# Minibinder design against 7,8-dihydro-8-oxoguanine-triphosphatase

The target is 7,8-dihydro-8-oxoguanine-triphosphatase from the Bacteroidota/Chlorobiota group.

Target sequence: MAKKERSIRFGVYAVLKYKDKYILIQKGKGPFKGRWDLPGGKIDFGETPLQTLKREVLEETGLKLATYKLLSVEAYTFDGKNEEYHHVGVMYEAEAKGIKGLKREPDGNDSYGAEVFTKKEMRKLKLTPLAKKSFERNLSWQKQKKYTDWNRTSRLRSV

Starting binder sequence: DDDDDEQELKNLLKIKIFFKQLAAESPPEEAKMALKAMFKFFKSHGFSTKGSKRGGSSLAKQIQSQLKKAEKELKRLSN

Backbone model:
């Protein structure tokens, strides 16, 4: 494709949970304004992936992480009127230490705030492409991990 | 143009360095996953362990060299 600005976007994101619920942020700007996204963002110069993860989660949700584990690397391309970009996201599965201090309100800039959803509620949301892929991957990864674990270590299979 | 292509190569190099850090911070199975994802990503941009379709610029050669190093690491983790 010629004539459009082309770029690569690279960030770190959390499939962030507290107990059985998911924490998402609502985009306040950009082509996905109003859609729900994973907490996360672009790496800053000199940051490791985990430093980026912790910083972005704290900034966007107000929450600190209790646990985190690399989940997947997801990508999509966006082909809009004035730009084309390849977005790469490093996805962590993470648990919040608690829910106290959750930033629910708009920050006046890029976010309309964070909220907590059940898995069922999350599936009804208009998600950003990375959030959607991460949800689909997370469901597949959970099934894949469960199948692998049960096949390698268990006499009984669960559904 | 040449400026956009050079900027893209700089961004790709930054992303390669980030994948190296990701692999180093991860347990072996997750590190393998990260390196495999990196190879898929870079292949879509014209780079592989066998060569580059992006020409012979200094930046493209750096990316190619680092991909070859990452291939050795993936092989080590797979053994």
């Amino acid at each position: 494709m010629a004539k459009k600005e082309r770029s690569i976007r690279f960030g770190v994101y959390a499939v962030l949970k507290y107990k059985d619920k998911y924490i998402l942020i609502q985009k306040g700007k950009g082509p996905f304004k109003g859609r729900w996204d994973l907490p996360g963002g672009k790496i800053d110069f000199g940051e490791t992936p985990l430093q980026t993860l912790k910083r972005e989660v704290l900034e966007e949700t107000g929450l600190k992480l209790a646990t985190y584990k690399l989940l997947s690397v997801e990508a999509y391309t966006f082909d809009g009127k004035n730009e084309e970009y390849h977005h790469v996201g490093v996805m962590y599965e993470a648990e919040a230490k608690g829910i106290k201090g959750l930033k629910r309100e708009p920050d006046g800039n890029d976010s309309y705030g964070a909220e907590v959803f059940t898995k069922k509620e999350m599936r009804k949301l208009k998600l950003t492409p990375l959030a959607k892929k991460s949800f689909e991957r997370n469901l597949s990864w959970q099934k894949q991990k469960k199948y692998t674990d049960w096949n390698r270590t268990s006499r009984l299979r669960s559904v | 143009d040449d400026d956009d292509d050079e900027q893209e190569l700089k961004n790709l190099l930054k992303i390669k360095i980030f994948f190296k850090q990701l692999a180093a911070e991860s347990p072996p199975e997750e590190a393998k996953m990260a390196l495999k994802a990196m190879f898929k990503f870079f292949k879509s941009h014209g780079f592989s362990t066998k060569g580059s379709k992006r020409g012979g610029s200094s930046l493209a050669k750096q990316i190619q060299s680092q991909l070859k190093k990452a291939e050795k690491e993936l092989k080590r983790l797979s053994n």

All structures and binding effects described here are computed predictions, not experimental measurements.

## Helix 2 and the target's Leu70 strand

The first variant carries F19M and M33T, and is predicted to bind less tightly than the starting design, our initial baseline. In that design, Phe19 on binder helix 1 rests against target Phe10 and Val73, while Met33 on helix 2 touches target Leu70. Both replacements offer less nonpolar surface, which may explain the decline, but the variant has no reliable pose in which to check.

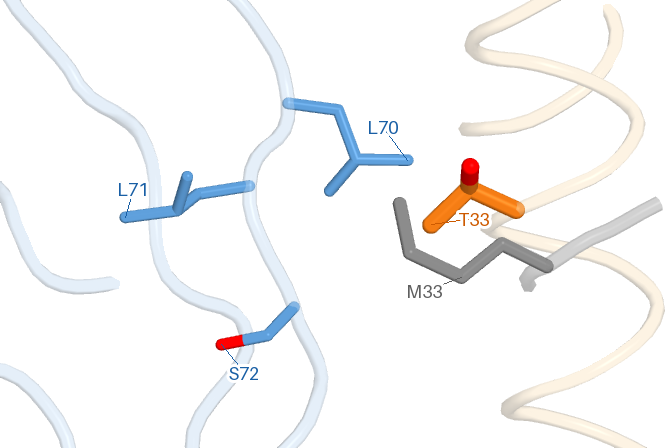
M33T beside target Leu70, Leu71 and Ser72, with the old side chain in gray, the new one in orange and target residues in blue. Dashes in these pictures mark polar contacts in a single prediction; the text follows the consensus of the predictions, so the two can differ.

For Q7K with M33I, the predicted consequence is a large gain in binding. Binder position 7 makes no lasting contact as either residue. Ile33, however, reaches target Leu71 and Ser72 as well as Leu70, suggesting that a branched hydrophobic side chain fits this strand well. The pose also shifts, and helix 1 gives up contacts with target Ile8, Phe10 and Val12, so the effect is not purely local. This variant becomes the baseline.

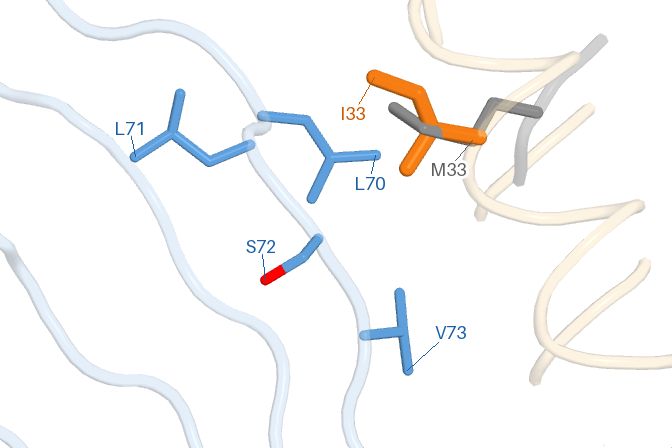
M33I alongside the target strand from Leu70 to Val73.

E8N with I33S would seem, from the prediction, to leave affinity much lower. In the baseline, Glu8 on helix 1 forms a salt bridge with target Arg6 and a hydrogen bond to target His86. Neutral asparagine cannot form that bridge, and serine lacks the bulk of Ile33. Either could be responsible, and no dependable pose emerges.

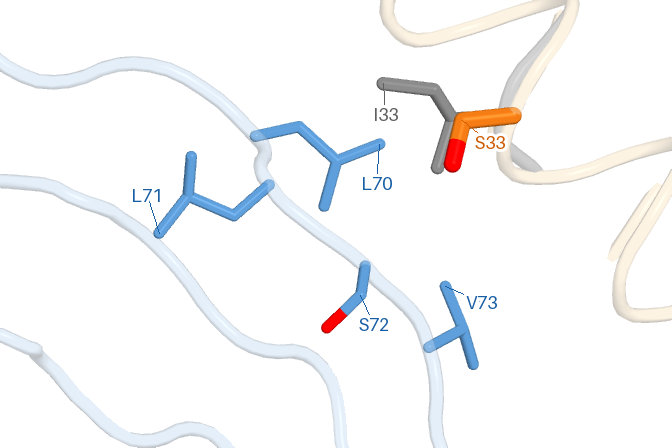
I33S overlaid on the baseline pose, with target Leu70, Leu71, Ser72 and Val73.

## Helix 1 near the target's Pro49

The computed affinity conferred by E8Q and L22Y trails far behind that of the baseline. Glutamine keeps the length of Glu8 but removes the charge that pairs with target Arg6. Binder Leu22 nestles against target Pro49 and Val90, where a rigid tyrosine ring may be too large. The variant cannot be placed with confidence, so both explanations are inferences.

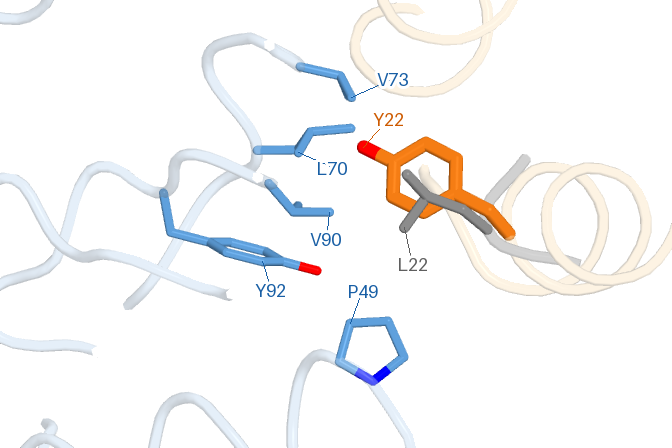
L22Y overlaid on the baseline pose, among target Pro49, Leu70, Val73, Val90 and Tyr92.

Following E25K and I33H, the modelled complex shows severely impaired binding. Glu25 on helix 1 only grazes target Thr48 in this baseline, and lysine reverses its charge. Histidine puts a polar ring where Ile33 lies along the target's Leu70 strand, plausibly a poor match. The variant's own contacts are uncertain.

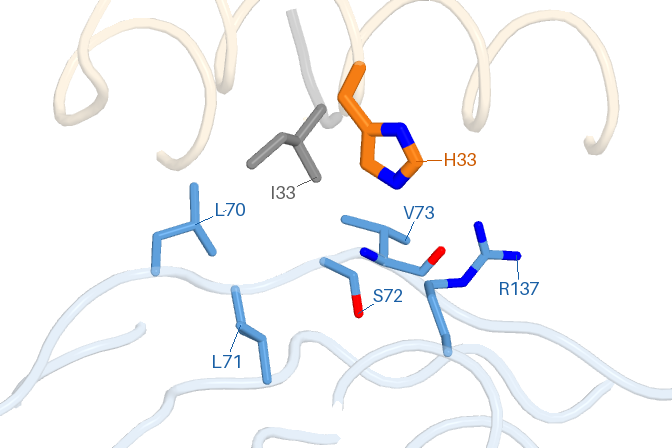
I33H near target Leu70 to Val73 and Arg137.

## Around the target's Phe10 and His86, and the interface margins

The pair F18I and H45Y is predicted to be strongly affinity-enhancing. On helix 1, Phe18 touches target Phe10, Ile43, Pro49, Val88 and Val90, whereas Ile18 keeps only Phe10 and Ile43. On helix 2, His45 merely brushes target Thr77 and His86, whereas Tyr45 lies against target Ile8 and His86 and hydrogen-bonds to the latter.

Elsewhere, binder Phe19 regains target Phe10, binder Gln21 and Glu25 engage target Thr48, and binder Asn11 leaves target Ile8. The smaller residue at 18 may let helix 1 settle differently while tyrosine secures helix 2, although their contributions cannot be separated. Both enter the baseline.

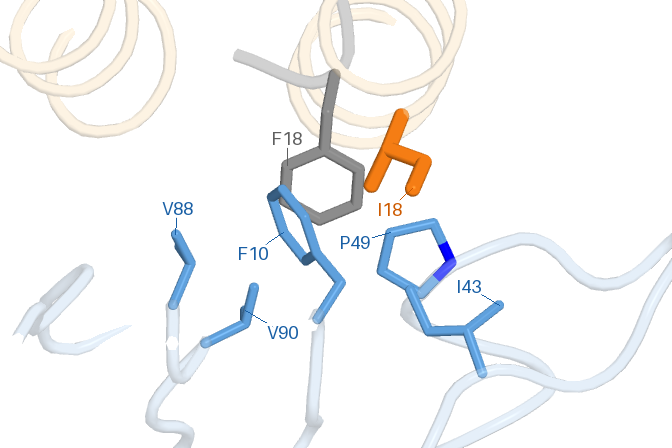
F18I among target Phe10, Ile43, Pro49, Val88 and Val90.

The variant with N11F and E30I is expected to bind far less tightly than this baseline. Asn11 on helix 1 has no steady partner to lose, though phenylalanine adds considerable bulk there. Glu30 on helix 2 leans on target Lys69 and Leu70 and hydrogen-bonds to the Leu70 backbone, a bond that an isoleucine side chain cannot make. No trustworthy pose shows which change matters more.

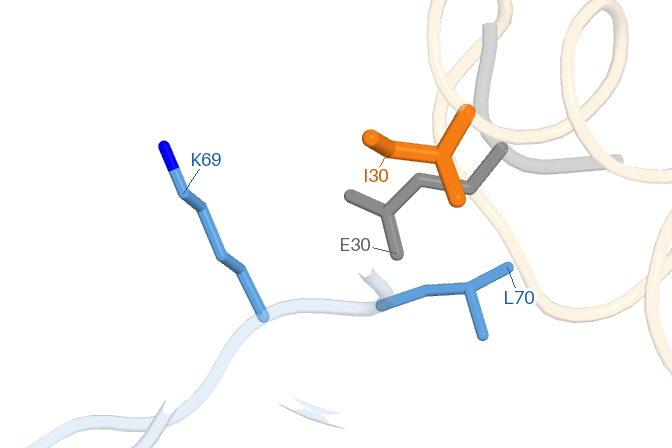
E30I next to target Lys69 and Leu70.

Combining I18T with F41Y brings a large predicted loss. Thr18 still touches target Phe10 but no longer reaches target Ile43. On helix 2, Tyr41 retains target His86 and Val88 but loses the contact that Phe41 makes with target Ile8, and binder Gln21 parts from target Thr48. Each mutation introduces a hydroxyl into largely nonpolar surroundings, which may be costly.

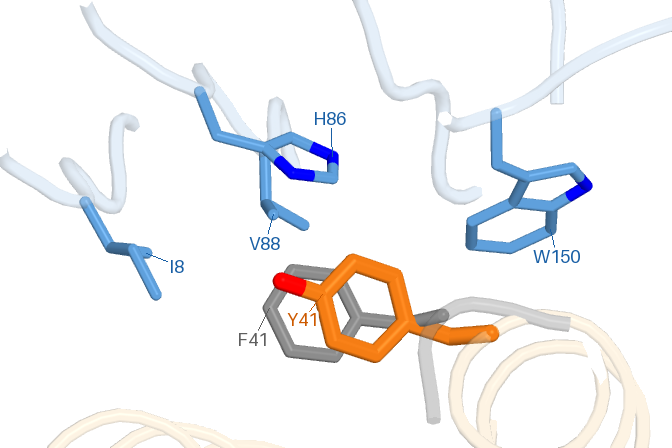
F41Y with target Ile8, His86, Val88 and Trp150.

Q21H with A34T appears to leave the computed affinity much lower. Gln21 on helix 1 rests on target Thr48, and Ala34 on helix 2 is at the edge of contact with target Leu70. A stiffer histidine may fit less readily, and β-branched threonine is less favorable in a helix than alanine. The variant's placement is too uncertain to test either idea.

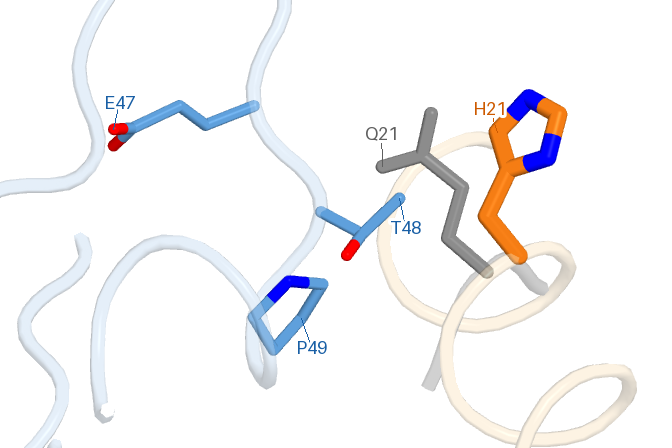
Q21H overlaid on the baseline pose, beside target Glu47, Thr48 and Pro49.

## Helix 1 near the target's Ile8, with changes elsewhere

The predicted affinity conferred by N11D and I33N falls far short of the baseline's. Binder position 11 has no stable contact before or after. Ile33 touches target Leu70 in this baseline, but the similarly sized, polar Asn33 holds on to nothing. This points to a need for hydrophobic character at 33, although the new charge at 11 may contribute.

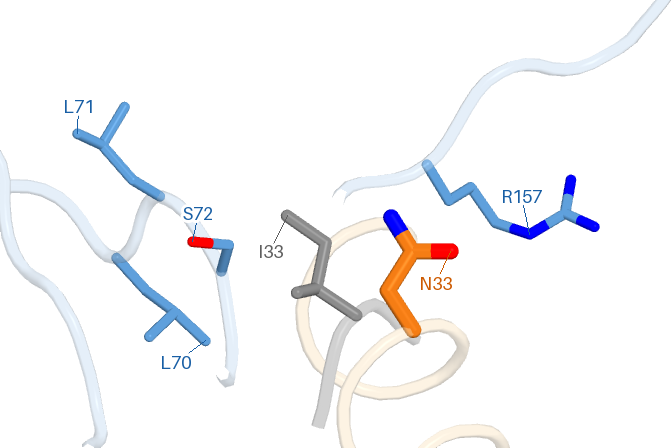
I33N near target Leu70, Leu71, Ser72 and Arg157.

Following I15T and K20N, both on helix 1, the complex shows improved binding in the prediction. Ile15 contacts target Ile8 and Phe10, while Thr15 keeps only Phe10. Binder position 20 stays clear of the target either way. Binder Asp4 now meets target Lys3 and binder Ile33 recovers target Ser72, while binder Ile18 loses target Ile43. These small exchanges do not clearly explain the gain. Both mutations are carried into the baseline.

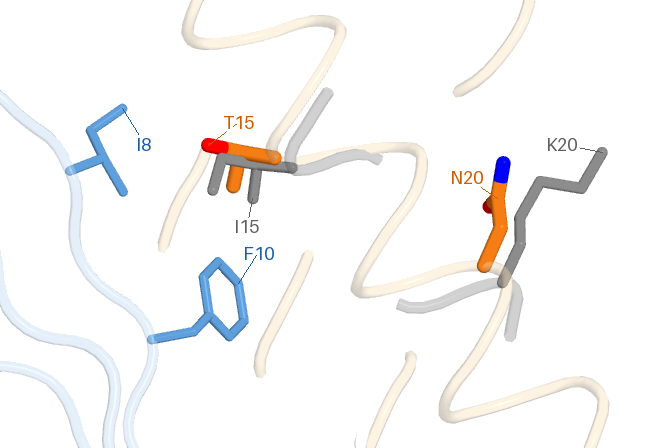
I15T and K20N, shown with target Ile8 and Phe10.

N11L with A34Q is computed to be strongly affinity-reducing. In the baseline, binder Asn11 skims target Arg6 and Ile8, and binder Ala34 skims target Leu70. Leucine removes the hydrogen-bonding group at 11, and glutamine may crowd position 34, but the variant yields no credible pose to distinguish these effects.

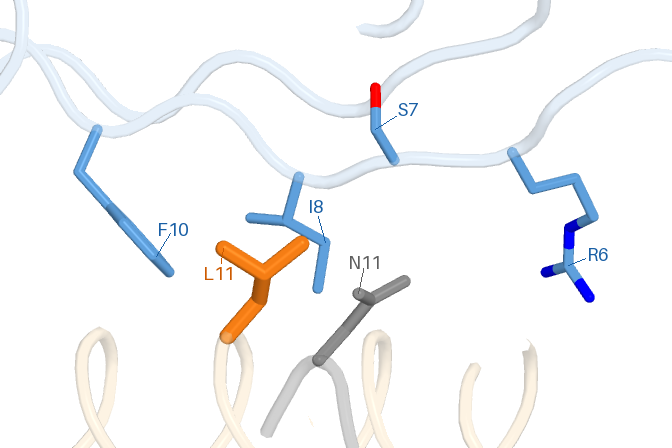
N11L beside target Arg6, Ser7, Ile8 and Phe10.

The variant with N11Q and G56K is predicted to bind about as tightly as the baseline. The longer Gln11 hydrogen-bonds to the backbone of target Arg6 and Ile8 and touches target Ser7. Position 56, in a binder loop, remains out of contact, and binder Ile33 loses target Ser72. New hydrogen bonds need not pay off, perhaps because they replace bonds to water. The baseline is retained.

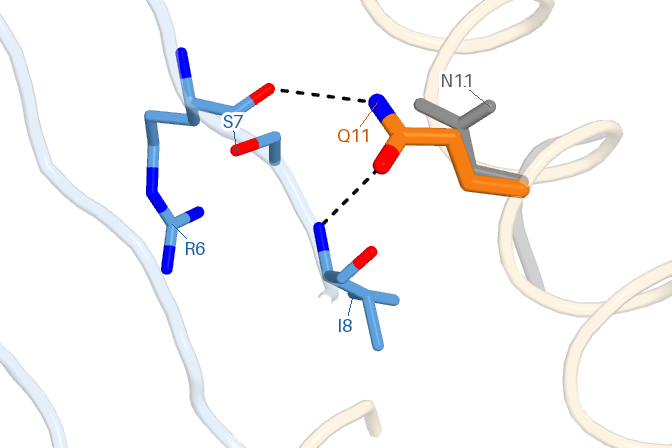
N11Q alongside target Arg6, Ser7 and Ile8.

For D5E with A60T, the calculation shows essentially no difference in binding. Neither binder position 5, on helix 1, nor position 60, on helix 3, engages the target steadily before or after mutation. That is consistent with their tolerance of these changes, and neither is adopted.

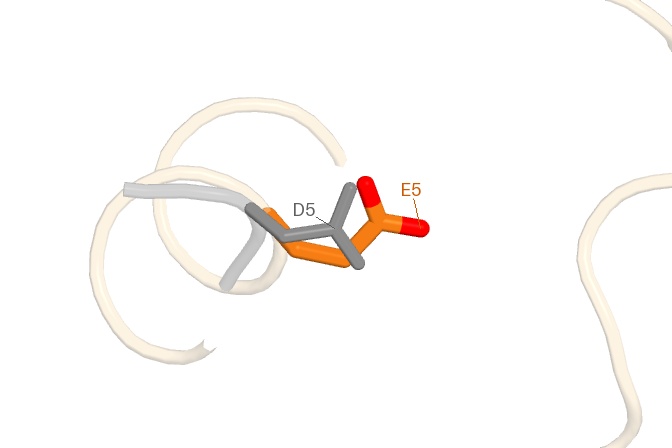
D5E, with no target residue near enough to be drawn.

N11Q with K16A would seem to leave predicted affinity about where it is. Gln11 again reaches target Ser7 and Ile8, bonding to the Ile8 backbone, while position 16 on helix 1 has no lasting partner as lysine or alanine. Binder Ile18 regains target Ile43, but binder Asp4 and Gln21 lose target Lys3 and Thr48, respectively. Glutamine at 11 again looks tolerated without evident benefit, and the baseline stands.

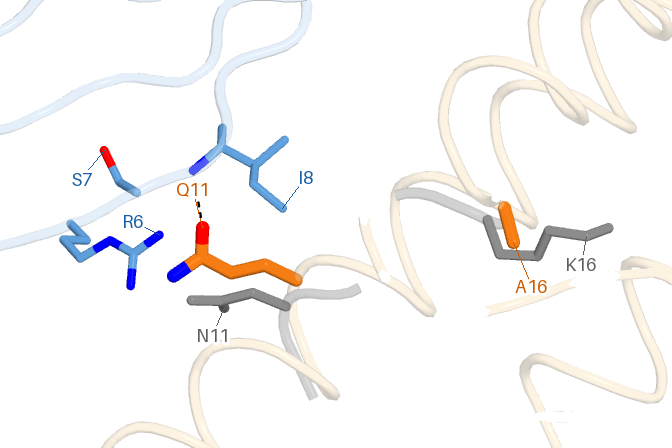
N11Q, from the variant that also carries K16A, with target Arg6, Ser7 and Ile8.

## Helix 2 at the target's Leu71 and His86

The modelled affinity conferred by I33K and Y45H lies far below that of the baseline. Lys33 hydrogen-bonds to the backbone of target Leu71 but gives up the packing of Ile33 against target Leu70, Leu71 and Ser72. His45, like Tyr45, both touches and hydrogen-bonds to target His86, and binder Asp4 loses target Lys3. Lost packing at 33 is the likelier cause, though the two mutations are not tested apart.

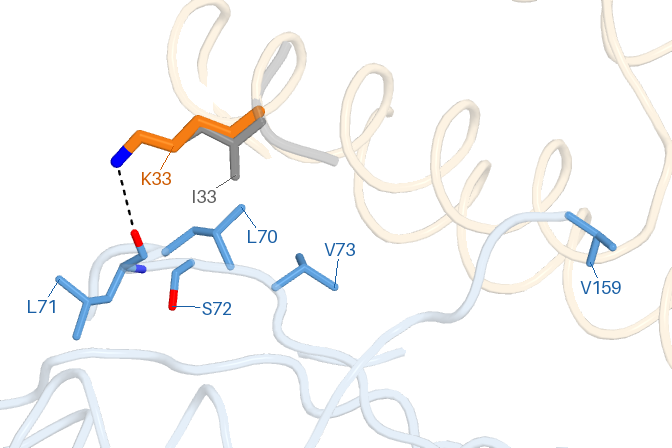
I33K near target Leu70 to Val73 and Val159.

## What the target asks of a binder

The best design carries Q7K, I15T, F18I, K20N, M33I and H45Y. It is predicted to bind far better than the starting design, with a confidently modelled interface.

Final binder sequence: DDDDDEKELKNLLKTKIIFNQLAAESPPEEAKIALKAMFKFFKSYGFSTKGSKRGGSSLAKQIQSQLKKAEKELKRLSN

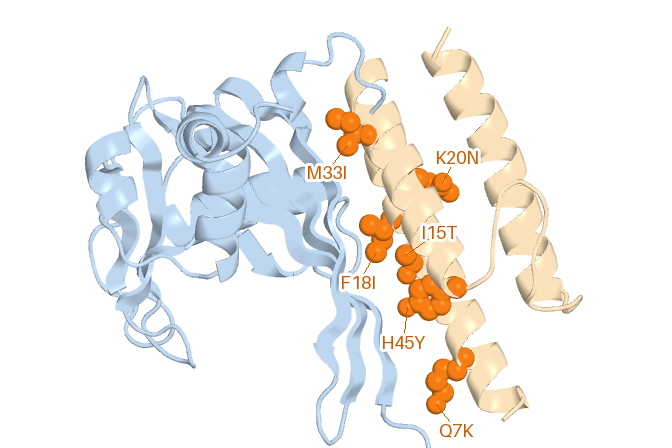
The whole final complex, with the target in pale blue, the binder in pale orange and side chains that differ from the start as orange spheres.

The predictions favor two helices laid across a largely hydrophobic target surface. On binder helix 1, Leu12 covers target Ile8, while Thr15, Ile18 and Phe19 gather around target Phe10, and Leu22 meets target Pro49, Leu70 and Val90. On helix 2, Ile33 follows target Leu70 to Ser72, Ala37 faces target Val73, and Phe41 covers target Ile8, His86 and Val88. These sites mostly suit nonpolar side chains, and fit seems to matter more than size, since the favored design has smaller residues at 15 and 18 than the start.

Around this core, the predictions favor specific polar partners. Binder Glu8 supplies an acid for target Arg6, Glu25 bonds to target Thr48 and the Leu50 backbone, and Glu30 bonds to the target's Leu70 backbone. Tyr45 offers both a ring and a hydrogen bond to target His86, and Gln21 rests on target Thr48.

Because every variant pairs two mutations, the cautions are provisional. The predictions most consistently disfavor polar or charged residues at binder position 33. They also argue against removing the charge at 8, enlarging Ala34, and putting a bulky hydrophobic or acidic residue at 11, where a neutral amide is tolerated. Tyrosine at 22 or 41, threonine at 18, histidine at 21, and the replacements tried at 19, 25 and 30 are likewise best avoided.